A site that mixes exposed hydrophobic side chains with acidic ones poses an awkward chemical problem: a binder must cover the greasy surface without stripping water from charges it cannot pair. The glycine cleavage system H protein of Thermodesulfobacteriota offers such a site, with leucine-bearing helices beside an acidic loop. The binder is an antibody Fv. All structures and outcomes here are a structural model's predictions, plausible but untested by experiment.

Target: MKSNEELNLPESLRYTDEHVWVRMEGGEAVIGISDFAQDQLGEIAFVDLPAVGVRFDAGSDFGTVESLKSVNQLYMPIPGEVVAVNEELESTPTLVNVSPYGEGWMIRIRPDASAESLLDAAGYRALLGL

Starting design: VH: QVQLQQSGPRLVRPSQTLSLTCAISGDSITTKLVLWSWIRQSPSRGLEWLGRTNTVSPKYNYYAVSVKSRITVNPDTSRNQFTLQLNSVTPEDTALYYCARLILGFFPPFLLDYWGQGTLVTVSS VL: QSALTQPASVSGSPGQSITISCTGTSSDVEYFRHVSWYQQHPDKAPKVLLYDVSKRPSGVSSRFSGSKSGNTASLTISGLQAEDQADYHCSSKGRFGTLVFGGGTKLTVL

Predicted starting complex, target first:
């Protein structure tokens, strides 16, 4: 388990209390799980992601992530329509471990709301007691 | 081995402030991935979660909507304890008050695994 | 009115199995997830039985099991015993580490 100083929690992202991050990119948002979440889960064995075109409300279950330790639901951070999924995770799910904010991204959406109500990095770190 | 020991008054007059303390032994209030909560119980409402705190900043405390204008929960790291203050109480605040440890865990269970013994607080003239 | 609906009481005989339901509504419980169950004997604080729907903490008997389908979670107690007579509370996670509780169910062992 990573120490507080080893955890990467970029200031440019927003976070949920279910360990999902959001990066706003123009009219779209990129979504994945945080460095804290991947570290807690250990090696990711499987990621189940939705089809392109599906719409989700905030808080809806959009997929699952499975490690040797557990299977966990992925919860939508803001409402939107899925416009892309990371197909590389089907063959190489450990990209979530090694690059949670880069190559380990999970879905890209066209959002129906801003991410301003979500936690900033300081708020997320405080939620974790870090 | 973790124990939460509560203290505070059992009778409070209307419009006054209800103040309770929860002392922690067998654990530290600064333990990571743990938050500290207050819950109350009455026959008419059952269990009602009130709020929780951490040791980083009061900016990140969260409270139940029903009490959020009147409640403060504060850590005291030097004494390894935390407090509940509920302002402007009415008879509807009469309840059995509990403190409890909230486990965040990873992909999180959000469970209250250790509870204090409870303090029955009566709000009456 | 509780955000989660439980039956007010259930009863069973020693050796039987019983099930206690906990139902959330979309209007009252935004997420209805991470369901936990607590057992409370008279004049005692609640004690966790299950978390995350079906997971048992160390020391909790395998007679207690949990499941969830849609907006309804269930606690099942098999091999009912006299000491199981207690109140049972369900809870669901809210936003940012908040919690909601059911109204509680009184279990009577006949």
């Amino acid at each position: 388990m990573k120490s507080n100083e080893e955890l990467n929690l970029p200031e440019s992202l927003r976070y949920t209390d279910e360990h999902v991050w959001v990066r706003m990119e123009g009219g779209e948002a990129v979504i994945g799980i945080s460095d804290f979440a991947q570290d807690q889960l250990g090696e990711i064995a499987f990621v189940d992601l939705p089809a392109v075109g599906v719409r989700f409300d905030a808080g809806s279950d959009f997929g699952t992530v499975e490690s040797l330790k557990s299977v966990n639901q992925l919860y939508m951070p803001i409402p939107g329509e899925v416009v892309a999924v990371n197909e590389e995770l089907e063959s190489t799910p450990t990209l979530v471990n090694v690059s949670p904010y880069g190559e380990g991204w999970m879905i890209r959406i066209r959002p129906d709301a801003s991410a301003e109500s979500l936690l900033d990095a300081a708020g997320y770190r405080a939620l974790l007691g870090l | 081995q973790v124990q939460l020991q509560q203290s505070g008054p059992r009778l409070v007059r209307p419009s006054q402030t209800l103040s309770l303390t929860c002392a922690i032994s067998g654990d530290s209030i600064t333990t990571k991935l743990v938050l500290w909560s207050w819950i109350r119980q009455s026959p008419s409402r059952g269990l009602e979660w009130l709020g929780r705190t951490n040791t980083v900043s009061p900016k990140y405390n969260y409270y139940a909507v029903s009490v959020k204008s009147r409640i403060t929960v504060n850590p005291d790291t030097s004494r390894n304890q935390f407090t509940l203050q509920l302002n402007s109480v009415t008879p509807e605040d009469t309840a059995l008050y509990y403190c409890a440890r909230l486990i965040l865990g990873f992909f999180p269970p959000f469970l209250l695994d250790y509870w204090g013994q409870g303090t029955l607080v009566t709000v009456s003239s | 009115q509780s955000a989660l609906t439980q039956p007010a009481s259930v009863s069973g005989s020693p050796g039987q199995s019983i099930t206690i339901s906990c139902t959330g509504t979309s209007s009252d419980v935004e997420y209805f997830r991470h369901v936990s169950w607590y057992q409370q004997h008279p004049d005692k604080a609640p004690k966790v039985l299950l978390y995350d729907v079906s997971k048992r903490p160390s020391g909790v008997s395998s007679r207690f099991s949990g499941s969830k389908s849609g907006n309804t979670a269930s606690l099942t107690i098999s091999g009912l015993q006299a000491e199981d007579q207690a109140d049972y509370h369900c809870s669901s996670k809210g936003r940012f580490g908040t919690l909601v509780f059911g109204g509680g169910t009184k279990l009577t062992v006949l």

Numbering runs sequentially along each chain, not by an antibody scheme. Binder residues are labelled VH or VL, and unlabelled residues belong to the target. At the start, VH mainly covers the helices, while VL Arg33, VL His34 and VL Lys93 meet the acidic pair Asp17 and Glu18. Each trial is compared with the baseline, the best design so far.

## Trial 1: VH 56 and 106

VH Val56Ile + VH Phe106Leu is predicted to be tolerated, with no real gain, so the baseline stays. The isoleucine touches Gly129 and Leu130 instead of Ala126. The leucine keeps the ring's contacts with Gln40 and Leu41 and adds His19 and Ala37, suggesting that this position need not be aromatic.

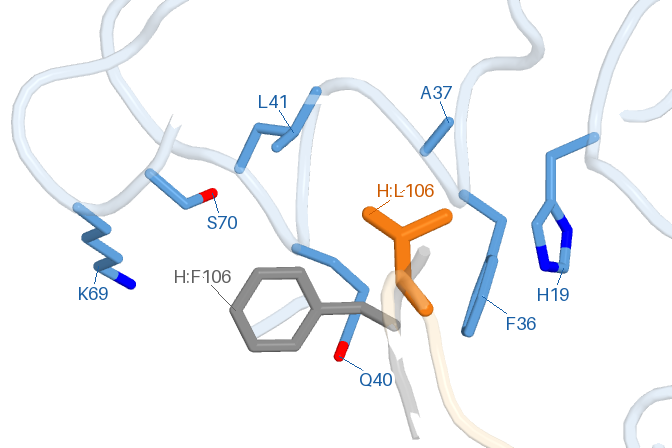
VH Phe106Leu near His19, Ala37, Gln40 and Leu41, with the old side chain gray, the new one orange and target residues blue. Only one of the repeated predictions is pictured each time, with dashes for its possible hydrogen bonds; only those that persist from model to model count as bonds in the text.

## Trial 2: VH 60 and 104

The calculation disfavors VH Tyr60Phe + VH Leu104Trp. Without its hydroxyl, the VH 60 ring still lies against Ala122, Gly123 and Ala126. The tryptophan retains Leu127 and also reaches Asp17. A bulky, largely nonpolar ring may suit that acid poorly, but either swap could carry the cost.

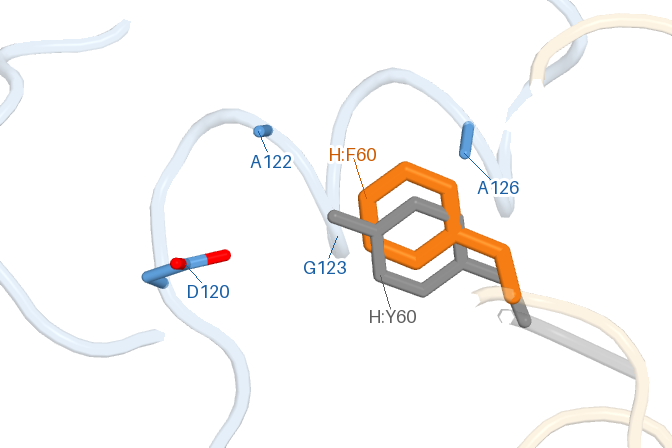
VH Tyr60Phe beside Asp120, Ala122, Gly123 and Ala126.

## Trial 3: VH 54 and VL 33

VH Asn54Tyr + VL Arg33Trp is predicted to be severely damaging. In the baseline, the asparagine hydrogen-bonds to the Ala126 backbone, while the arginine forms a salt bridge with Glu18, bonds to the Gly59 backbone and rests on Tyr75. The variant cannot be placed reliably, so its contacts are unknown; poor accommodation of the large rings is only a guess.

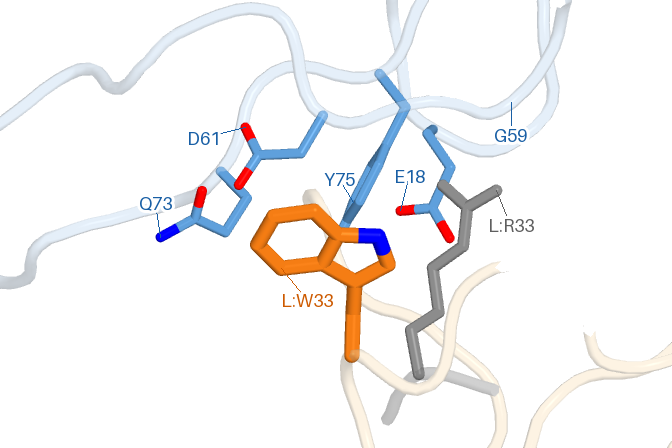
VL Arg33Trp, laid onto the earlier design's pose, near Glu18, Gly59 and Tyr75.

## Trial 4: VH 106 and VL 97

The calculation is indifferent to VH Phe106Met + VL Gly97Glu, and neither swap is kept. Flexible methionine holds Gln40 and Leu41 while adding His19, Ala37 and Asn72. Where glycine only grazed Asp17, glutamate reaches Leu127 but brings its negative charge close to Asp17. Repulsion may cancel the extra packing.

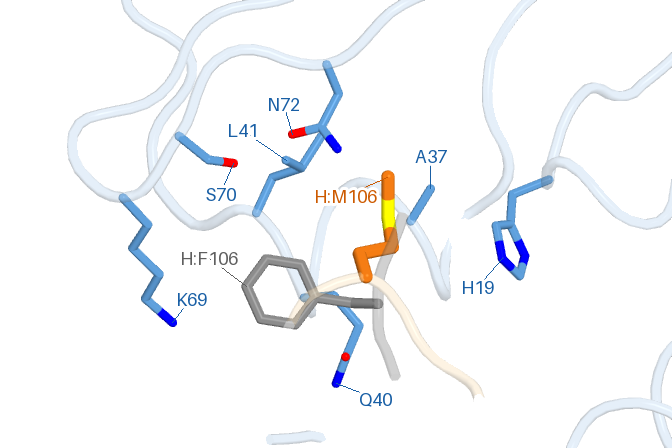
VH Phe106Met among His19, Ala37, Gln40, Leu41 and Asn72.

## Trial 5: VH 106 and VL 97 again

VH Phe106Leu + VL Gly97His is predicted to be advantageous, and both swaps enter the baseline. Leucine adds His19 to the contacts with Gln40 and Leu41. Histidine reaches Leu127, as glutamate did, but without a negative charge. That is a plausible source of the gain, although neither swap is tested alone.

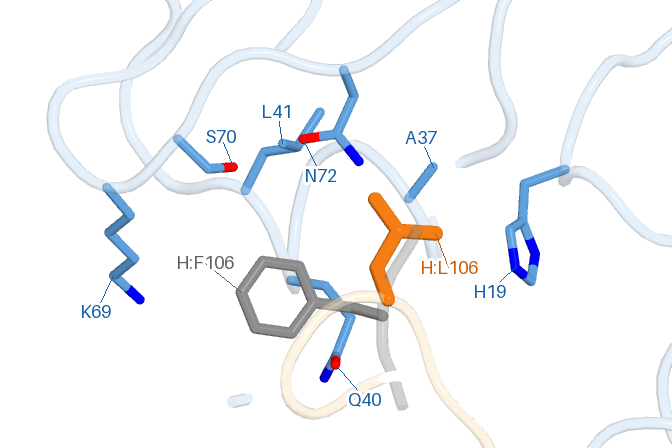
VH Phe106Leu beside His19, Gln40 and Leu41.

## Trial 6: VH 104 and 110

VH Leu104Tyr + VH Phe110Tyr is disfavored by the calculation. Where leucine touched Leu128, VH Tyr104 also meets His19 and Leu127 and hydrogen-bonds to the Asp17 backbone. VH 110, previously without a lasting contact, bonds to that backbone too. Meanwhile VL Phe96 loses its own Asp17 bond and its Leu119 contact, and VL His97 shifts from Leu127 to Asp17. The new bonds seem to come at the expense of existing interactions.

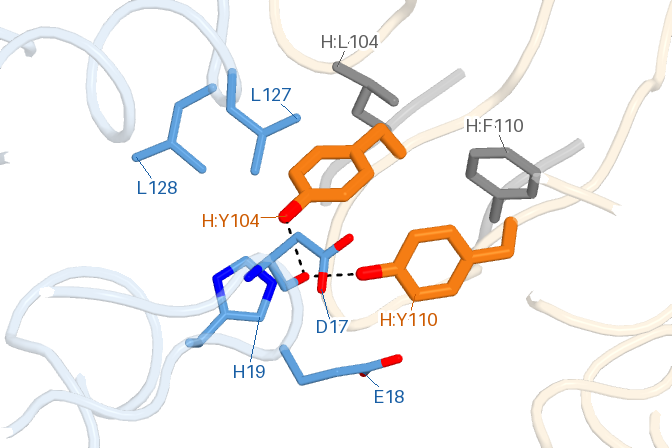
VH Leu104Tyr + VH Phe110Tyr near Asp17, His19, Leu127 and Leu128.

## Trial 7: VH 32 and 33

The pair VH Lys32Phe + VH Leu33Ile is predicted to be damaging. Phenylalanine keeps Leu130 and trades Asn4 for Leu7 and Phe36. Isoleucine preserves both the Phe36 contact and the backbone-to-backbone hydrogen bond with Leu128. These reasonable-looking contacts do not explain the loss.

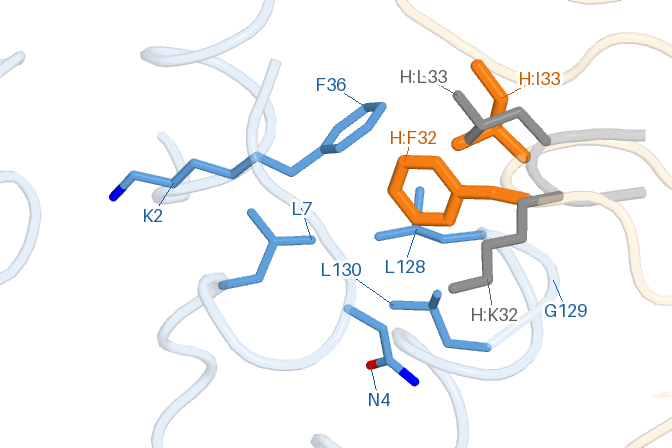
VH Lys32Phe + VH Leu33Ile among Asn4, Leu7, Phe36, Leu128 and Leu130.

## Trial 8: VH 104 and VL 97

The calculation strongly favors VH Leu104Tyr + VL His97Val, which becomes the baseline. Tyrosine again extends beyond Leu128 to His19, Leu127 and the Asp17 backbone. Valine keeps Leu127, nestles against Asp17 and bonds to it through its own backbone, while VH Gly105 gains a backbone bond to His19.

Unlike in trial 6, VL Phe96 keeps its hold. The same tyrosine thus appears in opposite outcomes, suggesting that its value depends on its neighbors around Asp17.

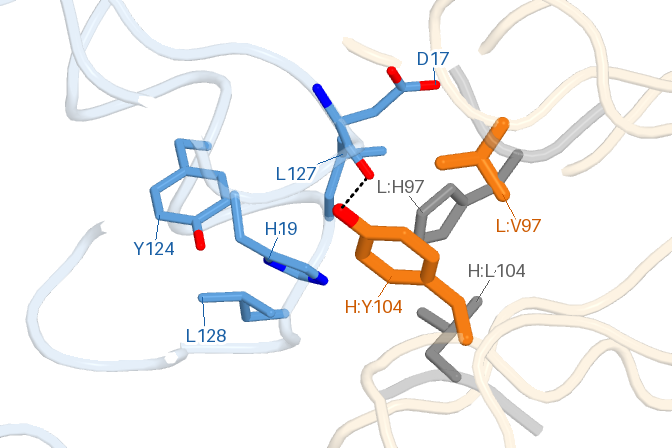
VH Leu104Tyr + VL His97Val beside Asp17, His19, Leu127 and Leu128.

## Trial 9: VH 54 and VL 96

VH Asn54Asp + VL Phe96Leu is heavily disfavored by the calculation. Direct contacts hardly change: VH 54 still skims Ala126, and VL 96 retains Leu119 and its backbone bond to Asp17. Nearby, VH Val56 loses Gly129, and VH Tyr60 leaves Ala122 and Ala126 for Leu119. The new charge may unsettle this VH loop, though losing the VL ring could also matter.

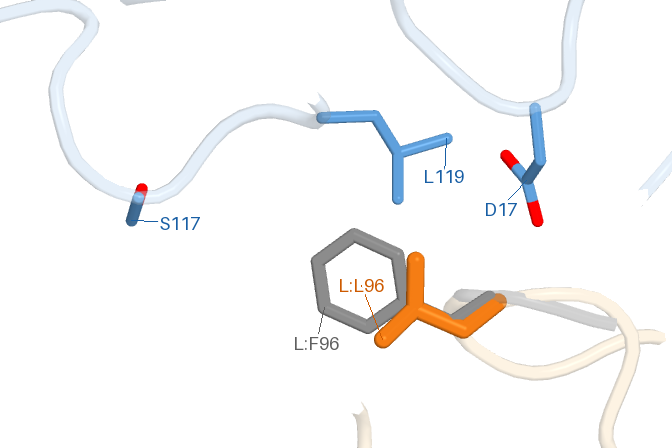
VL Phe96Leu near Asp17, Ser117 and Leu119.

## Trial 10: VH 106 and VL 95

Together, VH Leu106His + VL Arg95Tyr are predicted to be very damaging. Leucine sat against His19, Ala37 and Gln40, whereas histidine merely brushes Gln40. VH Gly105 also loses its His19 bond, and VH Tyr104 loses Leu128. A polar ring may fit badly where phenylalanine, leucine and methionine all pack. VL 95 makes only glancing contacts either way, but its swap removes a positive charge near Asp17.

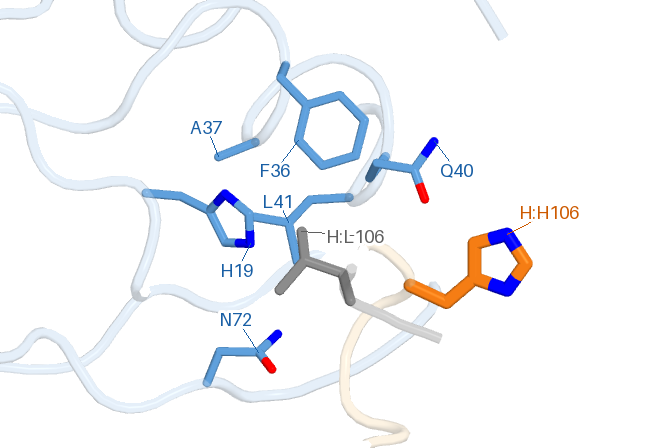
VH Leu106His among His19, Ala37, Gln40 and Leu41.

## Trial 11: VH 107 and VL 33

VH Phe107Met + VL Arg33Tyr comes out about level in the calculation, leaving the baseline unchanged. Methionine keeps Gln40 and Lys69 but gives up Leu41 and Ser70. Tyrosine lies against Glu18 and Tyr75 but loses Gly59. In this baseline the arginine already lacks its Glu18 salt bridge, which may make it easier to replace.

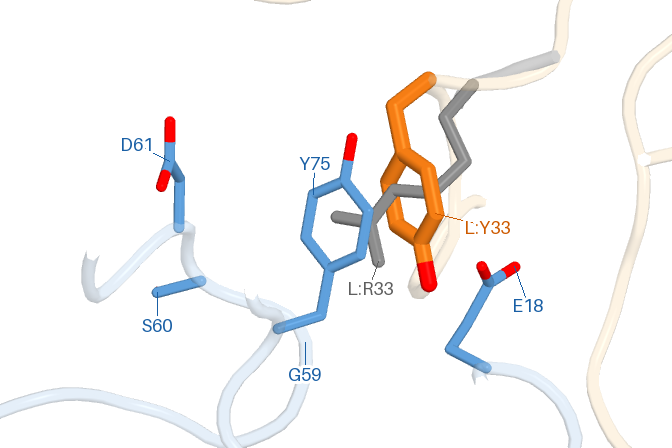
VL Arg33Tyr beside Glu18, Gly59 and Tyr75.

## Trial 12: VH 33 and 35

The calculation strongly disfavors VH Leu33Tyr + VH Leu35Glu. Tyrosine retains Phe36, Leu128 and the backbone bond, and VH 35 remains at the fringe of Ala126 and Leu127. Elsewhere, VL Tyr31 loses Gly59 and VL Val97 loses its packing against Asp17. An unpaired carboxylate beside hydrophobic surface is a plausible cause, but the tyrosine cannot be cleared.

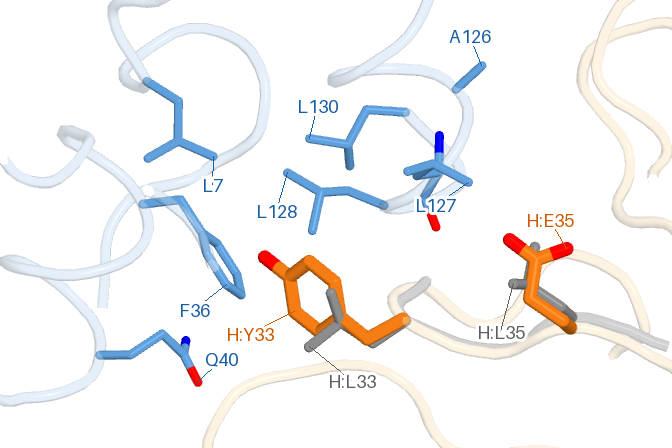
VH Leu33Tyr + VH Leu35Glu near Phe36, Ala126, Leu127 and Leu128.

## Trial 13: VH 35 and VL 97

VH Leu35Tyr + VL Val97Ala is predicted to be highly damaging. Tyrosine turns a marginal contact with Leu127 into packing and a hydrogen bond to its backbone, yet VH Leu33 loses its bond to Leu128. Alanine scarcely reaches Asp17 or Leu127 and lacks valine's backbone bond. Too much bulk at one position and too little at the other may both contribute.

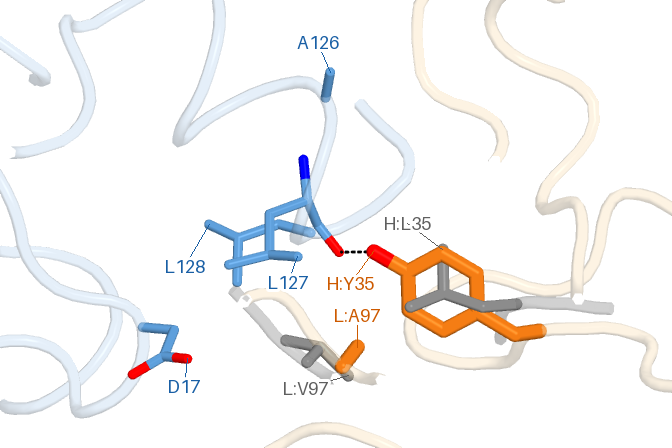
VH Leu35Tyr + VL Val97Ala beside Asp17, Ala126, Leu127 and Leu128.

## Trial 14: VH 107 and VL 33 again

VH Phe107Gln + VL Arg33Met is predicted to be tolerated, without displacing the baseline. Glutamine exchanges the ring's packing against Gln40, Leu41, Lys69 and Ser70 for a hydrogen bond to Ser70. Methionine loses the Gly59 bond but still covers Glu18, Gly59 and Tyr75, suggesting that packing can suffice here without a charge.

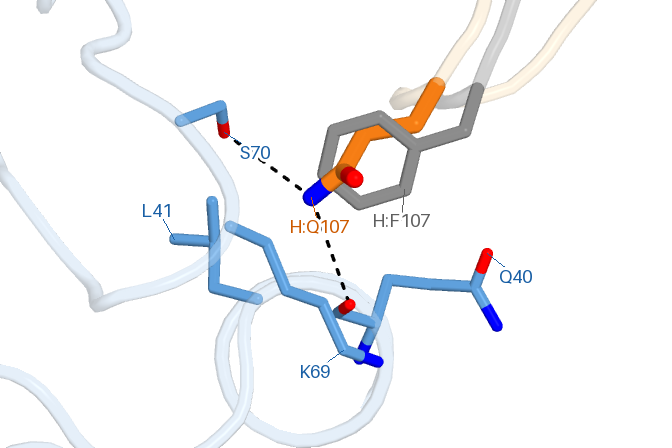
VH Phe107Gln among Gln40, Leu41, Lys69 and Ser70.

## What the target wants

The best design is that of trial 8, strongly favored over the start by the calculation. It carries VH Leu104Tyr + VH Phe106Leu + VL Gly97Val, and its interface is modelled with confidence.

Final design: VH: QVQLQQSGPRLVRPSQTLSLTCAISGDSITTKLVLWSWIRQSPSRGLEWLGRTNTVSPKYNYYAVSVKSRITVNPDTSRNQFTLQLNSVTPEDTALYYCARLIYGLFPPFLLDYWGQGTLVTVSS VL: QSALTQPASVSGSPGQSITISCTGTSSDVEYFRHVSWYQQHPDKAPKVLLYDVSKRPSGVSSRFSGSKSGNTASLTISGLQAEDQADYHCSSKGRFVTLVFGGGTKLTVL

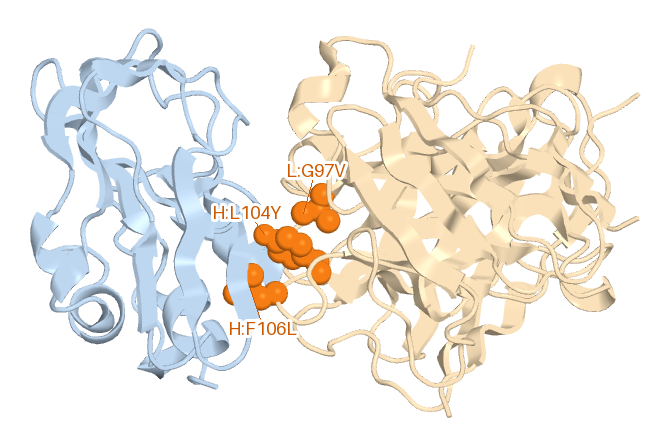
The final complex, with the target pale blue, the binder pale orange and side chains that differ from the start as orange spheres.

The predictions favor a binder that spans Asp17, His19, Leu127 and Leu128 with close packing and backbone hydrogen bonds. Tyrosine at VH 104 paired with compact valine at VL 97 does this best among the variants tried, alongside a nonpolar VH 106, such as leucine, against Ala37 and Gln40. Around this center, VH Leu33 covers Phe36 and Leu128, VH Tyr60 lies along the helix and bonds to Asp120, and VL Phe96 covers Leu119. VL Lys93 pairs with Asp17 and Glu18, and VL His34 bonds to Glu18. VH 107 and VL 33 are more permissive, accepting methionine with tyrosine, or glutamine with methionine, respectively.

Because the swaps come in pairs, the warnings are tentative. The predictions disfavor designs with an acid or tyrosine at VH 35 or VH 54, tryptophan at VH 104, histidine at VH 106, alanine at VL 97, or a VH 110 hydroxyl competing for Asp17. Judge each added contact by what its neighbors give up.